Client: The target is a thioesterase-like superfamily protein from Pseudomonadota. Where does my minibinder sit on it?

Target: MRWELREKGRYNSTLGPMSVMQRADGTVVVRTVPGHLQGNLADNVHGGAILTQVDISMFVCARLNGSLREGPGVTLDLSTHFVGAGKVGVPMDCEVEIIKETGRMLFLRGLVKQQGISICAYTGTIRKMPGRKMGARSGSPS

Starting binder: SSFSERFAEVSRRLFGTPEEKEIARKAVKYFKKLEREGWSPFGSFESKEDLLEYLKTIAKAAEQ

Computed backbone of the complex, before any changes:
Amino acid sequence: MRWELREKGRYNSTLGPMSVMQRADGTVVVRTVPGHLQGNLADNVHGGAILTQVDISMFVCARLNGSLREGPGVTLDLSTHFVGAGKVGVPMDCEVEIIKETGRMLFLRGLVKQQGISICAYTGTIRKMPGRKMGARSGSPS
Amino acid sequence: SSFSERFAEVSRRLFGTPEEKEIARKAVKYFKKLEREGWSPFGSFESKEDLLEYLKTIAKAAEQ
């Protein structure tokens, strides 16, 4: 995976480039480093930036698990508990695991952490939409 | 070639001022660490300016 300049932007680019790791047990971790634009006046990370990273991370996990090969997914719900302040300039890790997968649904959970300290706990649900048109046709993995 | 090597090559073409080059050097060091730890970078940018702001942020994180 590599970073590239793109001819058109998407709202995912508001967090900038990210990094992903998949642990042996299938748990996915998505890392960002929040910048000034993601901070408030005290340089704490805005809750909205955290929610955006969580949403992206759930879909990254779903795709790495192979759960969205037959079509796109949509977020049905996301429930969060903000338990600590996030700091700008510190790597922020969103841990994701799939709790349960059915034919139509993915149930996910995780924690957002910085330096081992929990910032947010969450659960979420993705509805799978097999057979729907995808936005892009060239989705062959390399 | 590794992500950090490809990024270093792109950054030499993209960033010209001494300040930009120092930020890129620190970012390369950070990406090498990420690769050793098993991370894979992904995502995109809309401009050189957006990328430079991100690299300033990760250069600070690399110093911790």

Consultant: It lies along the target strand running from M18 to M21, pairing with it through the backbone of binder S40 and F42. Binder W39 rests on target S19, V20, M21, V29 and R31, while the binder's helices reach target W3, P17 and V33. All structures and outcomes here are computed predictions, judged at the interface rather than measured.

Client: The first trial swaps F42M in the binder's strand. What happens?

Consultant: F42 touches target M18, S19, V20, V30 and V60. The predicted effect is neutral, so the start remains the incumbent, our best design so far. Methionine retains contact with M18 and V20 and the backbone hydrogen bond to M18, which may be what matters.

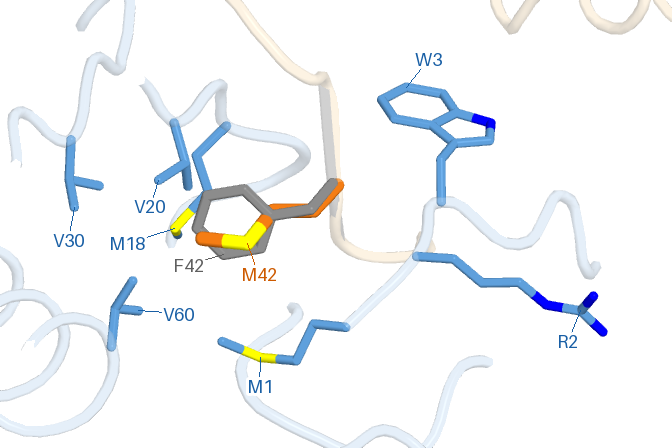
F42M near target M18 and V20, with the old side chain gray, the new one orange and target residues blue. Throughout, dashed lines are the polar contacts of just the one model drawn; some don't hold up in repeat predictions, and the text doesn't count them.

Client: And R6W, in the binder's first helix?

Consultant: The arginine grazes target M1 and R2. Predicted binding is about the same. Tryptophan leans on R2 and the binder's strand gains contacts with target M1 and E4, without evident benefit.

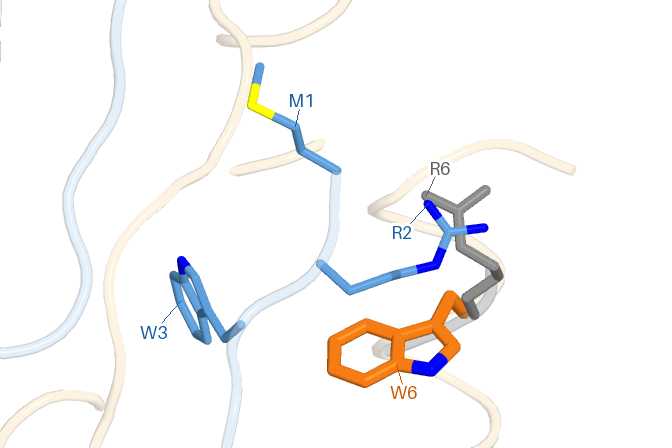
R6W beside target M1, R2 and W3.

Client: What about K48F, in the third helix?

Consultant: K48 has no lasting contact with the target. The predicted effect is neutral, probably because phenylalanine finds no partner either.

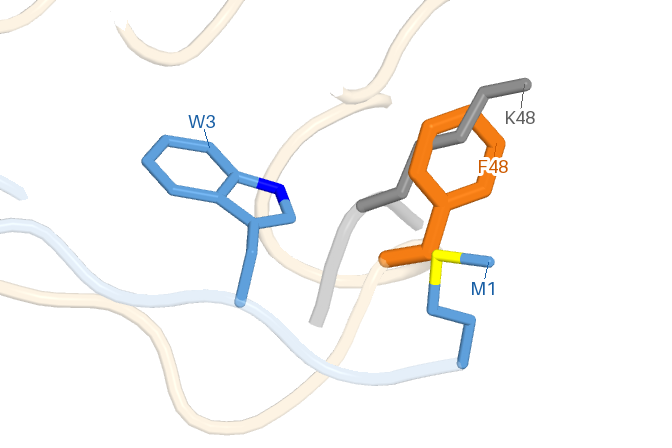
K48F with target M1 and W3.

Client: How does P41H fare, in the strand?

Consultant: The proline rests against target W3. The swap is predicted to stabilize the complex, and this variant becomes the incumbent. Histidine hydrogen-bonds to target S19, while binder F42 lets go of target S19, V30 and V60. The new bond may explain the gain, though removing proline could also ease the strand's geometry.

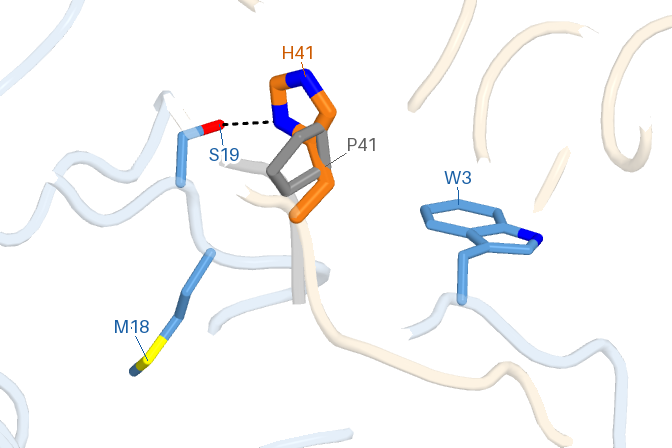
P41H near target W3, M18 and S19.

Client: With H41 in place, what does S40V do next door?

Consultant: S40 bonds backbone to backbone with target V20. Predicted binding holds level. Valine makes the same bond, which needs no particular side chain.

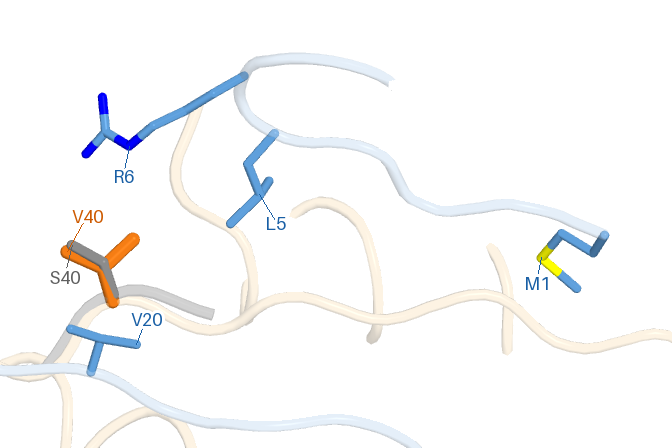
S40V with target V20, L5 and R6.

Client: And S40D?

Consultant: This puts a charge on the same partner of target V20. The predicted effect is again neutral, and serine stays. Aspartate also preserves the pairing, suggesting that the backbone does the work.

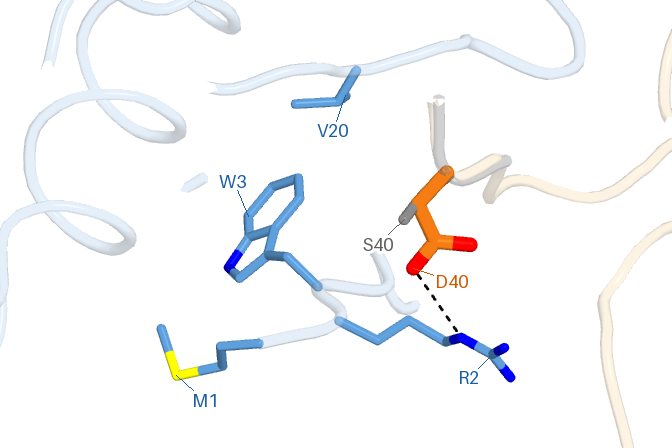
S40D with target V20, R2 and W3.

Client: What about F42H?

Consultant: In the incumbent, F42 touches target M1 and V20 and pairs with the M18 backbone. The variant is a comparable predicted binder. Histidine keeps the M18 bond and V20 contact. Binder S40 adds a hydrogen bond to the target V20 backbone while binder S44 loses target R6, changes that may offset each other.

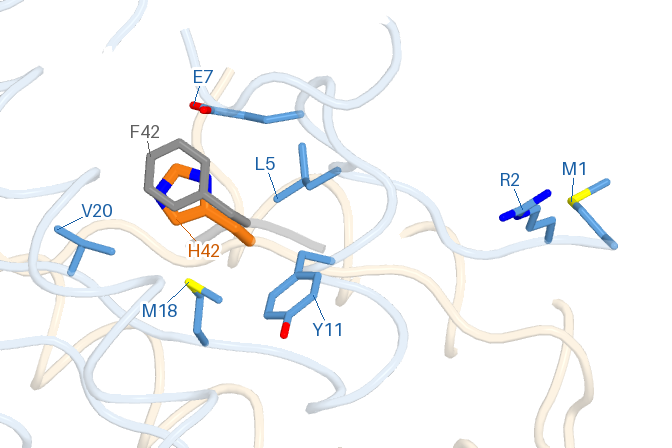
F42H near target M1, M18 and V20.

Client: And E46D, in the loop after the strand?

Consultant: E46 only brushes target R6, G9 and S13. Little changes in predicted binding. The shorter aspartate still skims S13, and binder S44 loses target R6. These contacts seem to contribute little.

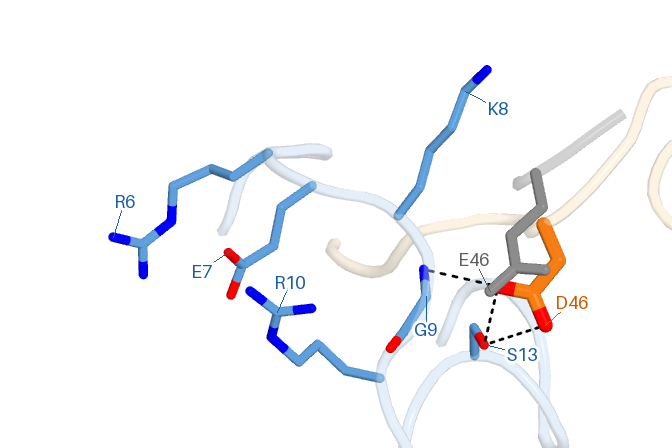
E46D near target R6, G9 and S13.

Client: What does F7L do in the first helix?

Consultant: F7 lies against target W3. The predicted effect is positive and large, so L7 joins H41 in the incumbent. Leucine only lightly touches target L5, but the whole binder shifts: its F3 moves from target W3 to L5, and its T57 leaves target V33. The smaller, still hydrophobic side chain may let the helix settle more favorably, since its own contact hardly explains so large a gain.

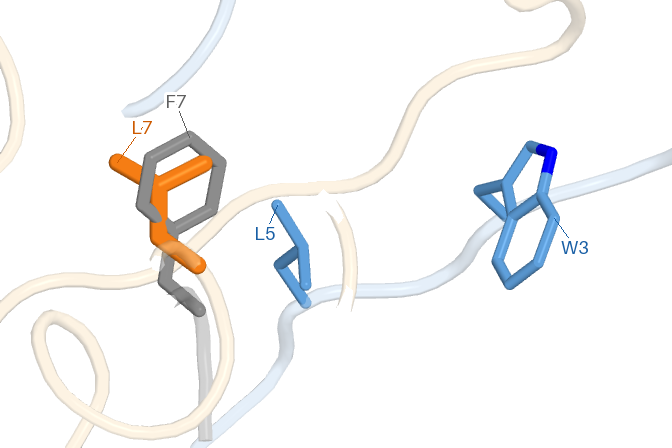
F7L beside target W3 and L5.

Client: How about Y30Q, in the second helix?

Consultant: Y30 makes glancing contact with target R31, V33 and P91. The variant is a far poorer predicted binder, so tyrosine stays. Glutamine has no steady target partner, and binder I58 loses target V33, although binder T57 regains it and H41 presses against target S19. Perhaps the aromatic ring braces the helices over this patch; its light contacts alone don't account for the loss.

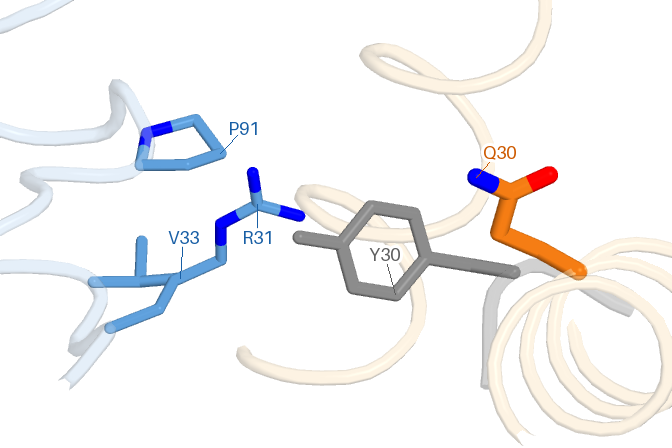
Y30Q near target R31, V33 and P91.

Client: And L34I, a turn further along?

Consultant: L34 sits at the fringe of target S19 and R31. The swap is predicted to destabilize the complex and is dropped. Isoleucine grazes the same residues, so the contacts offer no explanation. Its branching close to the backbone may fit this helix less well.

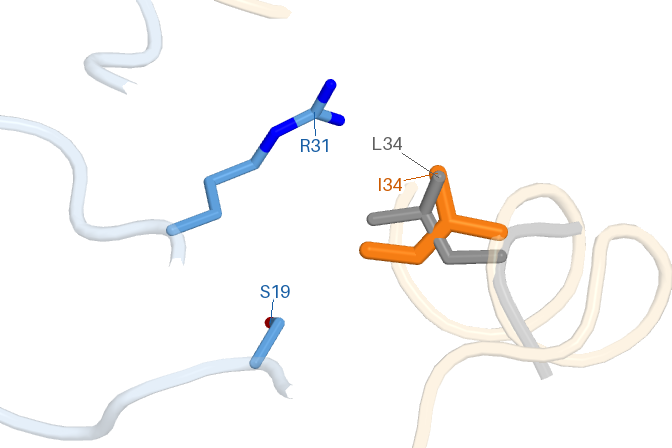
L34I beside target S19 and R31.

Client: What happens with Y54Q, in the third helix?

Consultant: Y54 rests on target P17. The variant is a better predicted binder, and Q54 is carried forward with L7 and H41. Glutamine still touches P17, but the binder repositions: its F31 takes over from F45 against P17, its F42 meets target M1, and its T57 returns to target V33. Removing the bulky ring plausibly makes room for this arrangement.

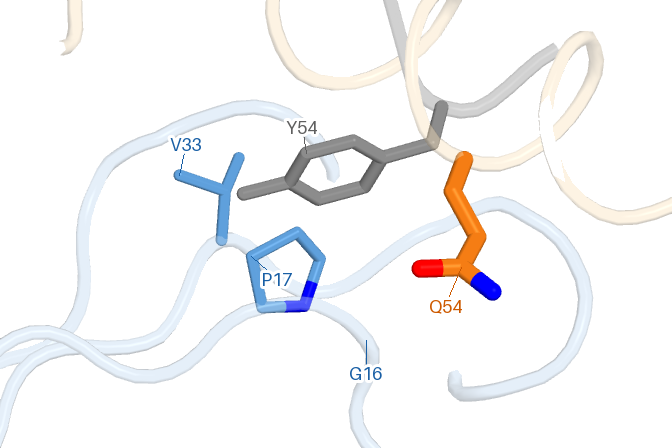
Y54Q near target G16, P17 and V33.

Client: How does E46D fare on this incumbent?

Consultant: E46 now skims target K8 and G9. The predicted effect is neutral here too. Aspartate brushes target E7 and K8, and neither acid appears firmly engaged.

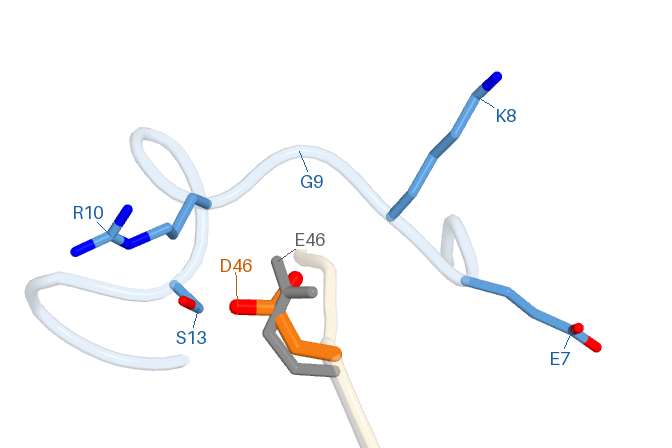
E46D near target E7, K8 and G9.

Client: And S44R, in the strand?

Consultant: S44 sits against target R6. Predicted stability is essentially unchanged. Arginine reaches loosely toward target R6, G9, R10 and S13, apparently without finding a firm partner.

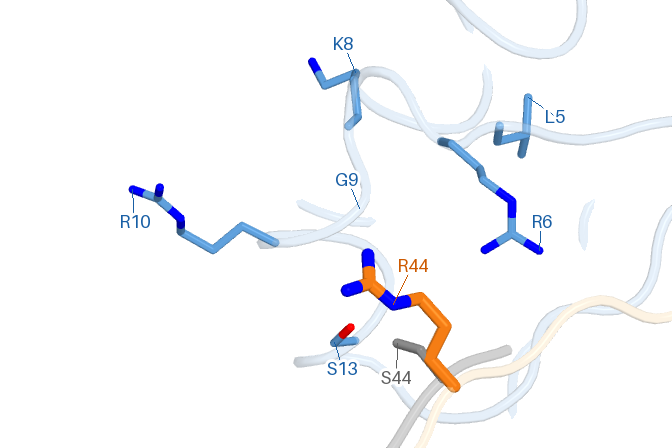
S44R near target R6, G9, R10 and S13.

Client: What about F42Y?

Consultant: F42 contacts target M1 and V20, with its backbone bonded to M18. Tyrosine gives a similar predicted binder. It lies against target W3, M18 and V20 and keeps the bond, so the added hydroxyl seems to offer little.

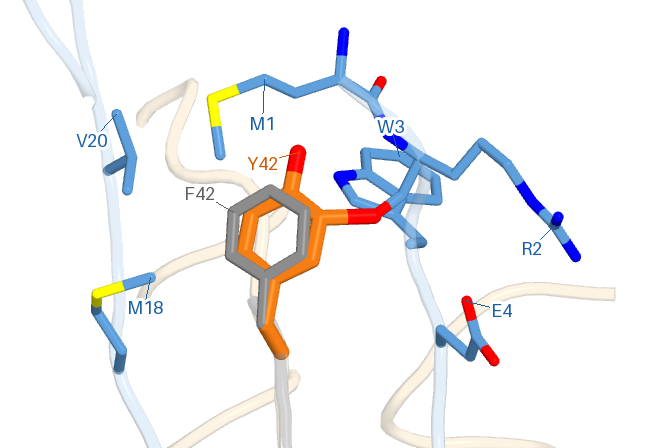
F42Y near target W3, M18 and V20.

Client: And F42N?

Consultant: A small polar group replaces the ring that touches target M1 and V20. The predicted effect is neutral. Only the backbone bond to target M18 remains, suggesting that side-chain packing here is dispensable.

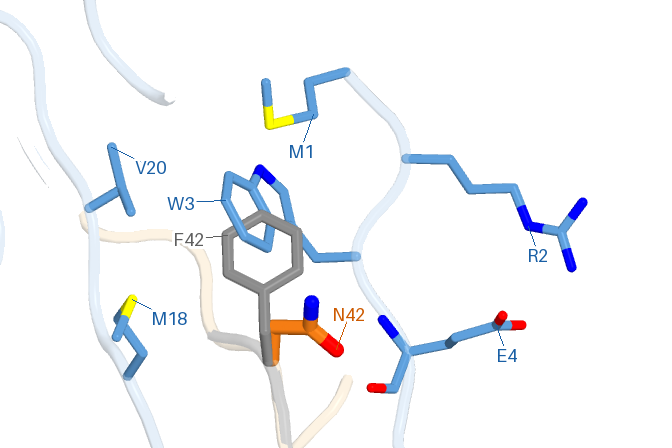
F42N with target M1, M18 and V20.

Client: What does F42W do?

Consultant: It enlarges that same ring beside target M1 and V20. Predicted binding stays level, and phenylalanine is retained. Tryptophan touches V20 and keeps the backbone bond to target M18. Every variant at this position shares that bond, which likely explains the tolerance.

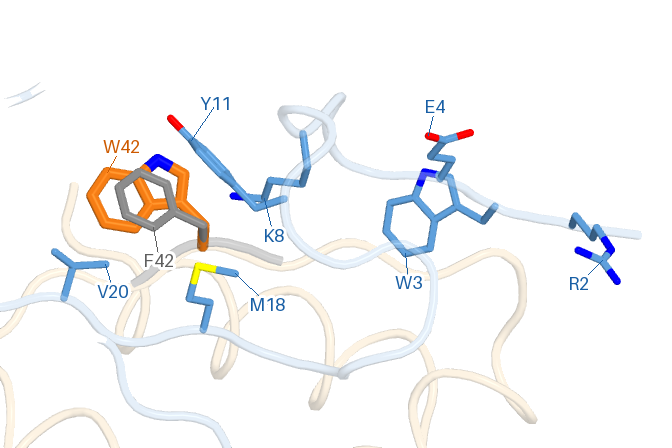
F42W near target M18 and V20.

Client: Which design comes out best overall?

Consultant: The one carrying F7L, P41H and Y54Q. It is a far better predicted binder than the start, with a confidently modelled interface.

Final binder: SSFSERLAEVSRRLFGTPEEKEIARKAVKYFKKLEREGWSHFGSFESKEDLLEQLKTIAKAAEQ

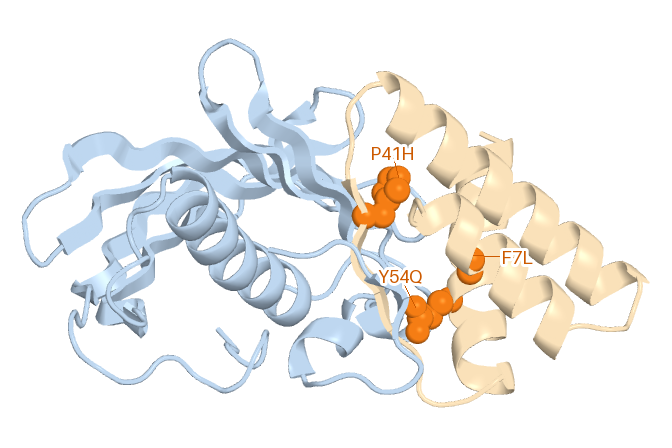
The final complex, with the target pale blue, the binder pale orange and the side chains changed by F7L, P41H and Y54Q as orange spheres.

Client: So what does this target want from a binder?

Consultant: The predictions favor backbone pairing at the center: binder S40 with target V20, binder F42 with target M18, and binder G43 and F45 with target E4, R6 and K8. Binder positions 40 and 42 accept varied side chains, whereas 41 does better with histidine, which can hydrogen-bond to target S19, than with proline.

Around that strand, they favor hydrophobic cover. Binder F3, L7 and V10 gather on target L5, with leucine much preferred to phenylalanine at 7, and binder R13 forms a salt bridge with target E7. Binder W39 spans the target's sheet, and binder T57, I58 and A61 surround target V33, though of all these only position 7 is tested by a swap. At target P17, binder F31 is better accompanied by glutamine than by tyrosine at 54.

They also favor keeping binder Y30 and L34, however slight their contacts look, so avoid glutamine at 30 and isoleucine at 34. Expect little from extra bulk at binder positions 6, 42, 44 or 48, or from shortening the acid at 46.